# Engineering a minibinder against a biotin attachment protein

The target is the biotin attachment protein from Dictyoglomus.

Target sequence: MVKNIVMPKVSDVMENGTVTTWLKKEGEKIQKGEPLLEIEVEKAIMEIESEYDGYLRKILVKEGETVPVGTVLAYVTDTLDEEIPE

Starting binder sequence: GYYRGRVILKTKDKDGRIVILVVEFESDDKRTVTVKVIDENGREVTFRIRERYIKNPQDVLDIVRENIDIVYKRQ

Backbone model:
């Protein structure tokens, strides 16, 4: 099953965030609670933890890109064999 | 250069209520400053600030205030 990593709303007033660093590579196994990426909001850079166990299959939003809250940043699947969009 | 600090910050949350925060900060080798904010209940939030935004310690406190929604949530 494909799970979406989305740009989280970390404050009530947040509309956009910038992906600053991906801490995992495509194909890498990830665990719930593990740091997955860093984002920047209002000059504060913070770590975003994975909500899922699985494999980081595809990064859709690259480092340096600013996107709205809710934008799909990446796909996670339970196994490497699962089909993913695109 | 390396630097660090610890400051007790009395400020207001988004509703205008007085909050007291302990702000600890420390420079690192990645041209950032790590900031830890501890509230009255012992809840901690950590983030980093790019060093180019910090000309003096007051800039750290200003960025903490700008991010009050992130660093302090009323229970």
């Amino acid at each position: 099953m494909v799970k979406n990593i989305v740009m989280p709303k970390v404050s009530d007033v947040m509309e956009n965030g910038t992906v600053t660093t991906w801490l995992k590579k495509e194909g890498e196994k990830i665990q719930k609670g593990e740091p997955l990426l860093e984002i920047e909001v209002e000059k504060a850079i913070m770590e975003i933890e994975s909500e899922y166990d699985g494999y980081l299959r595809k990064i859709l939003v690259k480092e340096g890109e600013t996107v709205p809250v809710g934008t799909v940043l990446a796909y996670v699947t339970d196994t490497l064999d699962e089909e993913i969009p695109e | 250069g390396y630097y660090r600090g610890r400051v007790i910050l009395k400020t207001k949350d988004k509703d205008g209520r007085i909050v007291i925060l302990v702000v600890e900060f420390e420079s690192d080798d990645k041209r950032t400053v790590t900031v830890k904010v501890i509230d009255e209940n012992g809840r901690e939030v950590t983030f980093r600030i790019r060093e180019r935004y910090i000309k003096n310690p007051q800039d750290v406190l200003d960025i903490v205030r700008e991010n009050i929604d992130i660093v302090y949530k009323r229970q």

All structures and binding effects described here are computed predictions, not measurements.

## Step 1: F47Y and R48H

On the binder's fourth strand, F47 rests against target A44. Its neighbor R48 forms a salt bridge with target E38 and meets target I45 through both packing and a backbone-to-backbone hydrogen bond. Together, F47Y and R48H are predicted to weaken binding, so the starting design remains the parent sequence. The variant cannot be placed reliably on the target. Histidine, short and mostly neutral, probably loses the salt bridge, though tyrosine may also contribute.

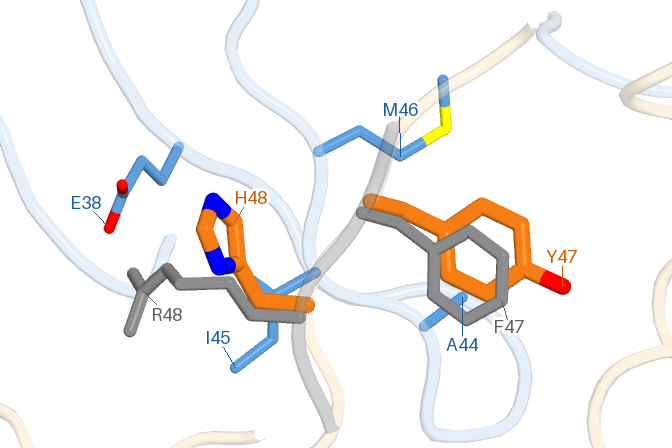
R48H and F47Y near target E38, A44 and I45, with old side chains gray, new ones orange and target residues blue. These views use one predicted model apiece and draw its polar contacts as dashes; the text goes by what most predictions agree on, which may be fewer bonds.

## Step 2: R48M and I49Y

R48M removes the charge facing target E38, while I49Y enlarges a residue that only grazes target K43. Predicted binding weakens sharply, and the pair is discarded. No dependable complex emerges. Methionine keeps much of arginine's reach, which hints that length is insufficient, but the added bulk next door could also be responsible.

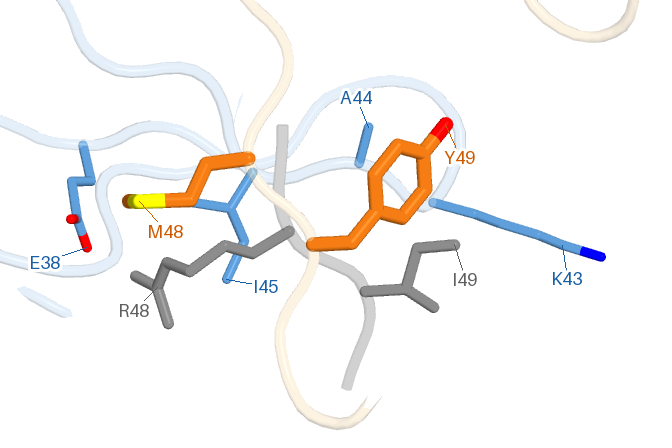
R48M and I49Y beside target E38, K43, A44 and I45.

## Step 3: D39K and R48K

D39K reverses a third-strand charge with no steady target contact, and R48K offers target E38 a different cation. Predicted binding is essentially unchanged, and the parent sequence stays. Binder K48 reproduces the salt bridge and both interactions with target I45, suggesting that either long, positive side chain can serve.

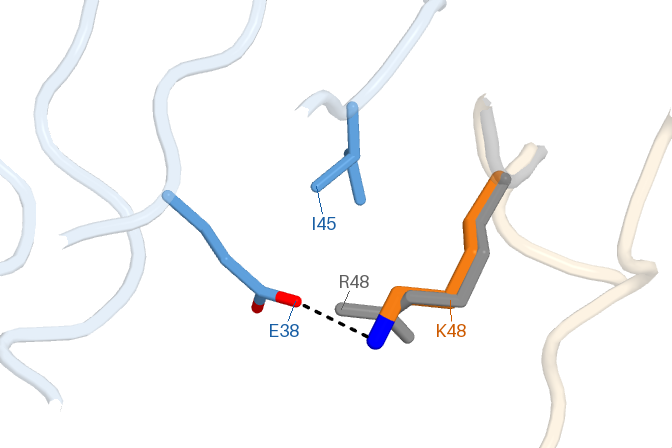
R48K with target E38 and I45.

## Step 4: R48L and Y53F

R48L places a branched hydrocarbon opposite target E38 and I45. Y53F removes the hydroxyl from a loop tyrosine lying against target K43. The pair is predicted to weaken binding and is dropped. The bound arrangement is uncertain, but leucine's inability to form a salt bridge is a plausible cause.

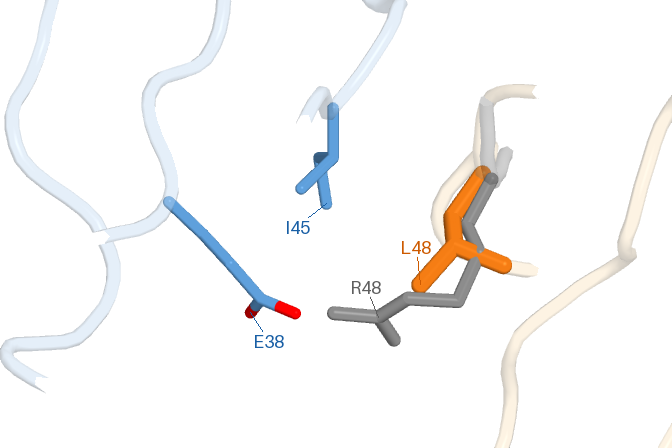
R48L near target E38 and I45.

## Step 5: R48E and Y53L

R48E reverses the charge paired with target E38, and Y53L replaces the ring beside target K43. These substitutions are predicted to weaken binding greatly, and neither is kept. Although the new contacts cannot be assigned, glutamate would be expected to repel target E38, and losing the ring may add to the cost.

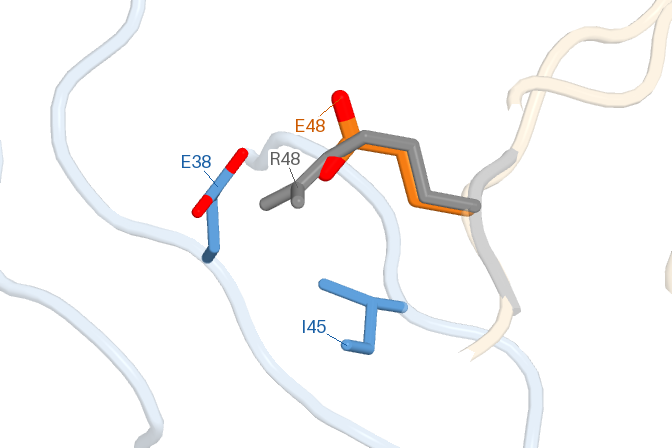
R48E laid onto the parent sequence's pose, with target E38 and I45.

## Step 6: I49E and N67K

Binder I49 brushes target K43, while N67, on the binder's helix, hydrogen bonds to the backbone of target E42. With I49E and N67K, predicted binding is much weaker, and the parent sequence stands. The variant has no well-defined placement. Lysine may forfeit the backbone bond, or a charge at position 49 may unsettle the strand.

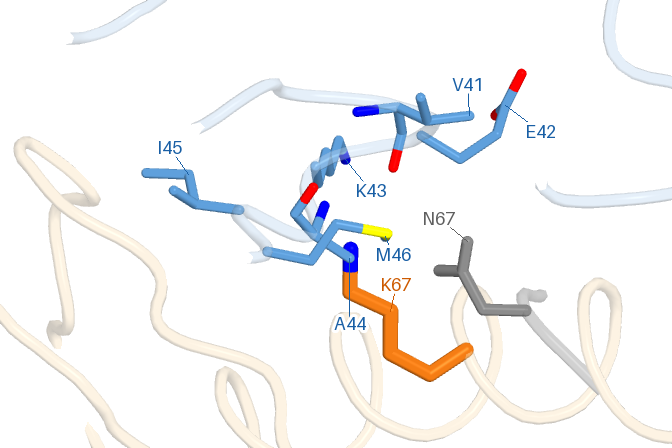
N67K overlaid on the parent sequence's pose, alongside target residues V41 through M46.

## Step 7: G1R, R48K and N56S

G1R and N56S alter loop residues that do not consistently meet the target, and R48K again changes the partner of target E38 and I45. Predicted binding stays about level, so the substitutions are not adopted. Lysine once more preserves arginine's contacts, supporting the inference that positive charge matters here.

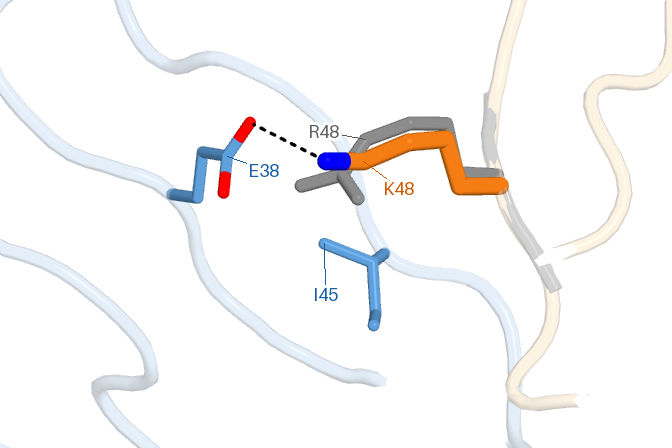
The R48K substitution beside target E38 and I45.

## Step 8: I70A and Y72L

I70A shortens a helix residue nestled against target V10, S11 and M46. Y72L changes one with no regular target partner. The pair is predicted to strengthen binding, and this variant becomes the parent sequence.

Binder A70 still touches target V10 and M46 but no longer S11. Elsewhere, binder N67 gains contact with target M46, and binder K73 forms a salt bridge with target D12. A smaller side chain may let the helix settle more favorably, although the effects of the two substitutions cannot be separated.

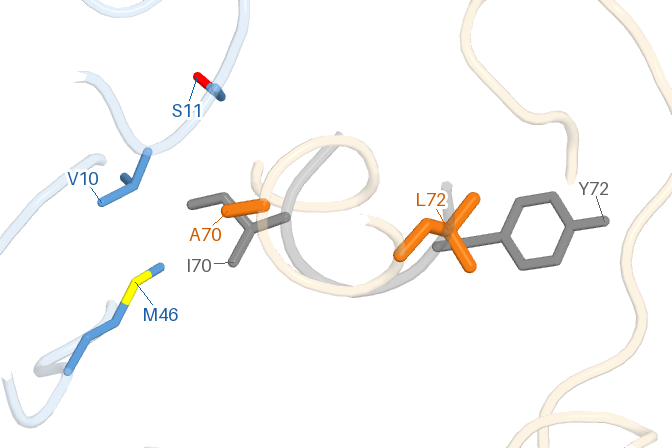
I70A and Y72L with target V10, S11 and M46.

## Step 9: F47G and R50H

F47G removes the side chain touching target A44. R50H replaces a fourth-strand arginine that forms a salt bridge with target E40 and lies along target I45. Binding is predicted to weaken severely, and the variant is set aside. Its position on the target is unresolved. Lost packing, a more flexible strand and a missing charge pair are all possible causes.

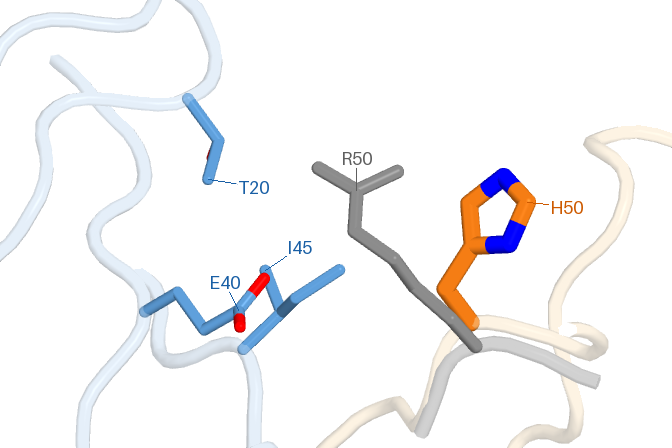
R50H near target T20, E40 and I45.

## Step 10: I63V and E66I

I63V trims a helix residue touching target K43, and E66I removes a negative charge close to target E42. Predicted binding strengthens, and both substitutions enter the parent sequence.

Binder V63 contacts target K43 and A44, and binder I66 rests against target E42, while binder N67 loses its contact with target M46. Exchanging repulsion for packing is a likely benefit, since glutamate's methylene groups offer some nonpolar surface. The fit of valine may help as well.

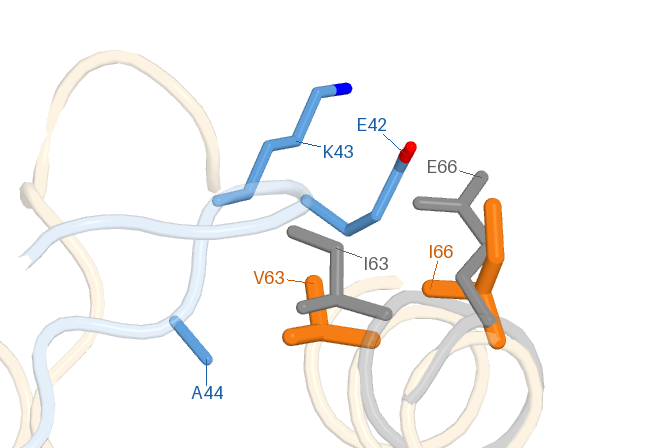
I63V and E66I beside target E42, K43 and A44.

## Step 11: N67K and A70V

N67K replaces the amide bonded to the backbone of target E42, and A70V adds bulk against target V10 and M46. The combination is predicted to weaken binding greatly and is rejected.

Binder K67 trades the backbone bond for a salt bridge with target E42 and contact with target A44, while V70 keeps alanine's partners. However, binder V63 loses target A44, and binder R74 loses the packing with target M46 and the hydrogen bond to the target E47 backbone that it has in the parent sequence. The larger residues may displace the helix, outweighing the new charge pair.

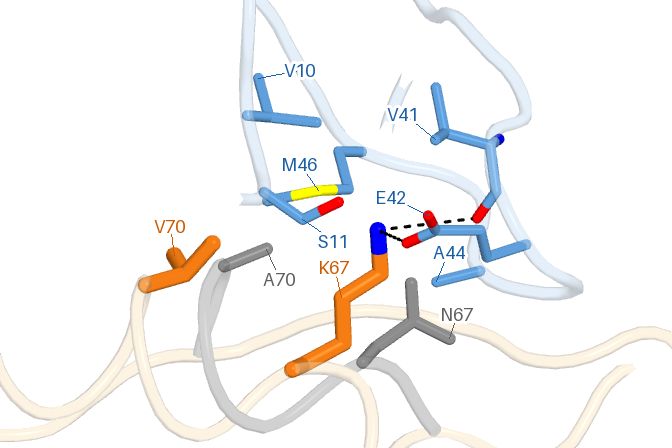
N67K and A70V with target V10, E42, A44 and M46.

## Step 12: K14S, Y53R and R74Y

K14S removes a loop lysine paired with target D12. Y53R replaces a tyrosine that touches target K43 and by now also hydrogen bonds to target E40. R74Y changes the helix residue engaging target M46 and E47. Predicted binding weakens substantially, so none is retained.

Binder R53 forms a salt bridge with target E40 and stays against K43, and binder N67 regains target M46. Neither S14 nor Y74 holds a steady contact, and those losses probably exceed the gains.

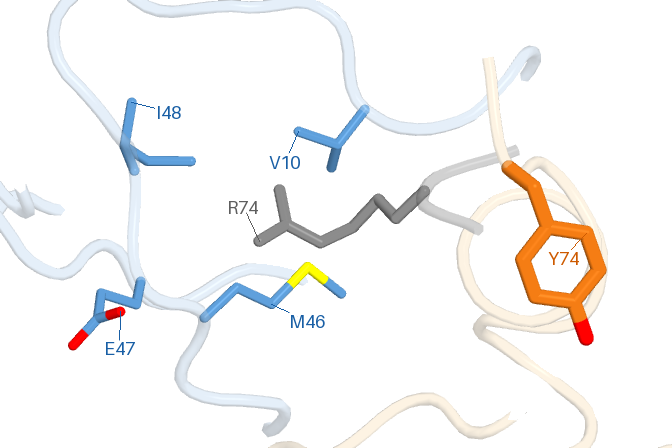
R74Y near target V10, M46, E47 and I48.

## Step 13: R48M and V63K

R48M neutralizes the partner of target E38, while V63K introduces a charge beside target K43 and A44. A large weakening of binding is predicted, leaving the parent sequence in place. No trustworthy bound structure is available, but the variant plausibly both loses a salt bridge and repels target K43.

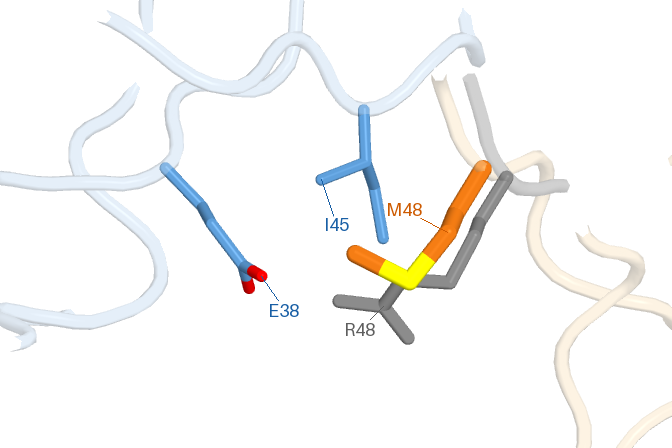
R48M with target E38 and I45.

## Step 14: F47V and R50E

F47V shrinks the side chain on target A44, and R50E reverses the charge beside target E40 and I45. The pair is predicted to weaken binding and is not kept. Binder V47 still reaches target A44, whereas E50 loses target I45 and sits near the like charge of target E40. Turning attraction into repulsion is the likelier explanation.

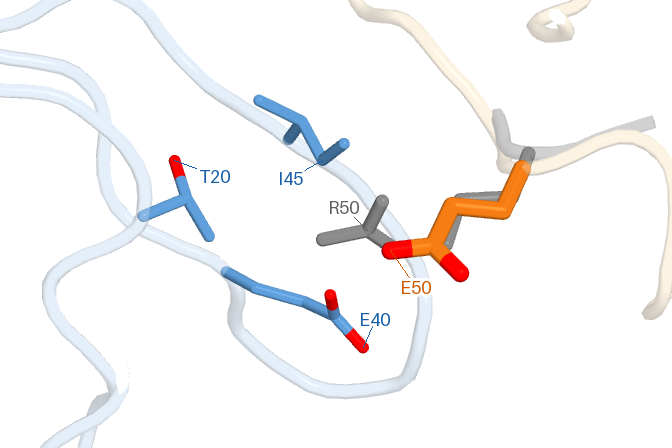
R50E beside target T20, E40 and I45.

## Step 15: T34D, N41K and V71I

T34D lies on the binder's third strand, N41K in a loop and V71I on the helix. None of the original residues has a lasting target contact. The trio is predicted to strengthen binding and joins the parent sequence. The new residues have no such contacts either, so the interface does not explain the gain.

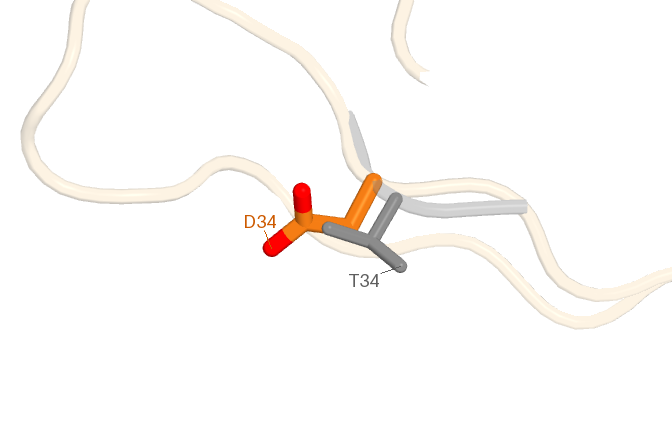
T34D, with no target residue close enough to be drawn.

## Step 16: R50N and R74W

R50N replaces the arginine at target E40 and I45, and R74W replaces the one at target M46 and E47. Predicted binding is far weaker, and both are discarded. Binder N50 only skims target K43 and I45, W74 leans on target I48 instead of arginine's partners, and binder A70 loses target M46. The new aromatic contact apparently cannot replace what the arginines supply.

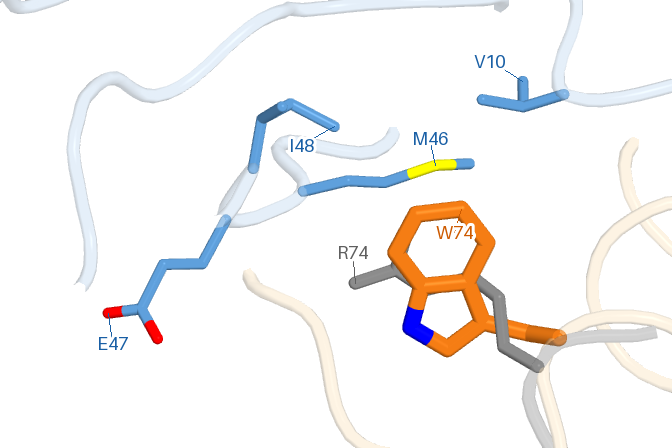
R74W with target V10, M46, E47 and I48.

## Step 17: D28N, Q58E and D69E

D28N and Q58E change loop and helix residues without steady target partners. D69E lengthens a helix residue that touches target S11 and hydrogen bonds to the backbone of target D12, close to that residue's negative charge. Predicted binding hardly moves, and the parent sequence is retained.

Binder E69 keeps these interactions and adds packing with target D12. Binder Y53 loses its bond to target E40, however, and binder A70 loses target M46, so gains and losses may cancel.

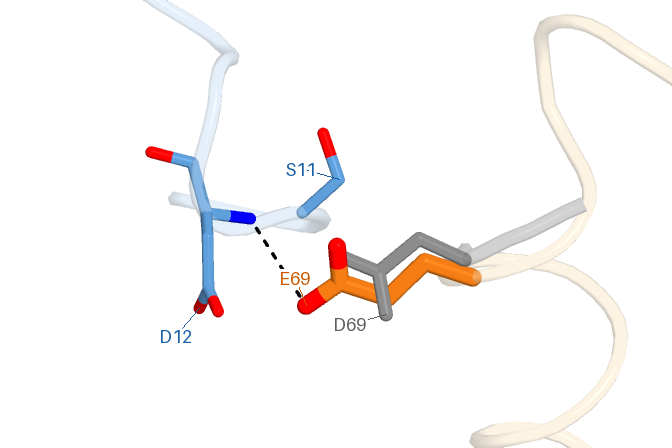
D69E beside target S11 and D12.

## Step 18: F47Y and D69H

F47Y adds a hydroxyl to the ring against target A44, and D69H replaces the aspartate at target S11 and D12. The substitutions are predicted to weaken binding sharply and are dropped. The geometry of the complex is uncertain. Both variants containing F47Y fare poorly, hinting that the hydroxyl fits badly, but neither tests it alone.

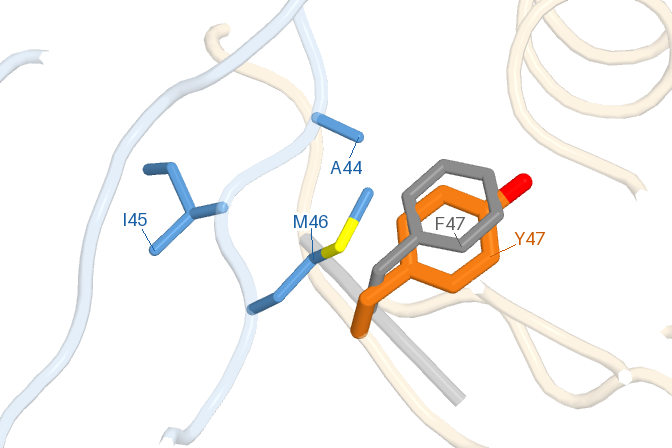
F47Y near target A44, I45 and M46.

## Step 19: N67Q and R74D

N67Q lengthens the amide bonded to the target E42 backbone. R74D puts a short acid in place of the arginine at target M46 and E47. Predicted binding weakens greatly, and the parent sequence stands.

Binder Q67 bonds to the backbones of target V41 and E42 and touches target A44 and M46. Yet binder D74 disengages, V63 loses target A44, and A70 loses target V10 and M46. Extra contacts at one position seem unable to offset losses along the helix.

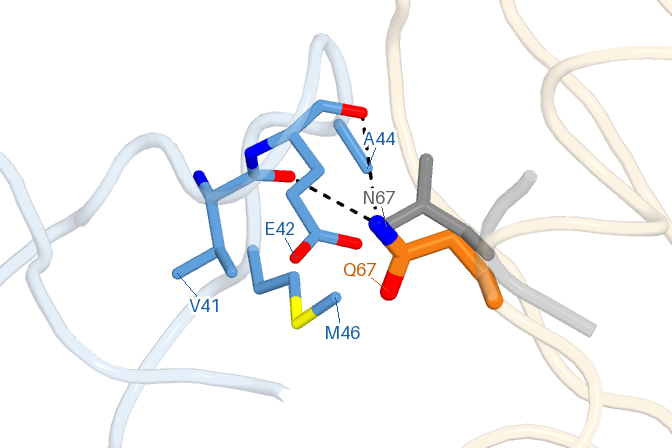
N67Q with target V41, E42, A44 and M46.

## The resulting design

The best design carries T34D, N41K, I63V, E66I, I70A, V71I and Y72L. It is predicted to bind far more strongly than the starting binder, and its interface is modelled with confidence.

Final binder sequence: GYYRGRVILKTKDKDGRIVILVVEFESDDKRTVDVKVIDEKGREVTFRIRERYIKNPQDVLDVVRINIDAILKRQ

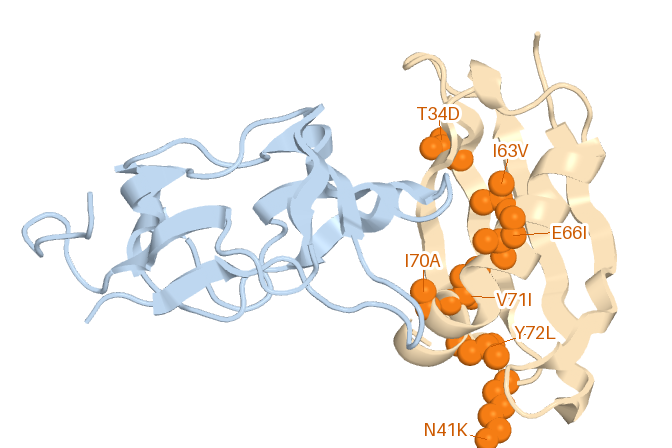
The final complex, with the target pale blue, the binder pale orange and side chains that differ from the start as orange spheres.

## What this target wants from a binder

Along the binder's fourth strand, the predictions favor backbone pairing with target I45 and long, positive side chains facing target E38 and E40. Arginine or lysine serves at position 48, and arginine at 50. Nonpolar F47 covers target A44, while binder Y53 offers packing to target K43 and a hydrogen bond to target E40.

On the helix, they favor compact nonpolar residues: valine at 63 against target K43 and A44, isoleucine at 66 against target E42, and alanine at 70 against target V10 and M46. Polar binder residues N67, D69 and R74 bond to the target backbone at E42, D12 and E47, respectively, with R74 also lying against target M46. Binder lysines 14 and 73 complement target D12.

The predictions argue against neutral or acidic residues at binder positions 48 and 50, an acid at 66, longer side chains at 67, added bulk at 70, tyrosine or glycine at 47, and replacing R74 with an aromatic or acidic residue. Because every step combines substitutions, these individual preferences remain inferences. Overall, the predictions favor preserving the strand's charge pairs and the fit of the whole helix over adding contacts at any single position.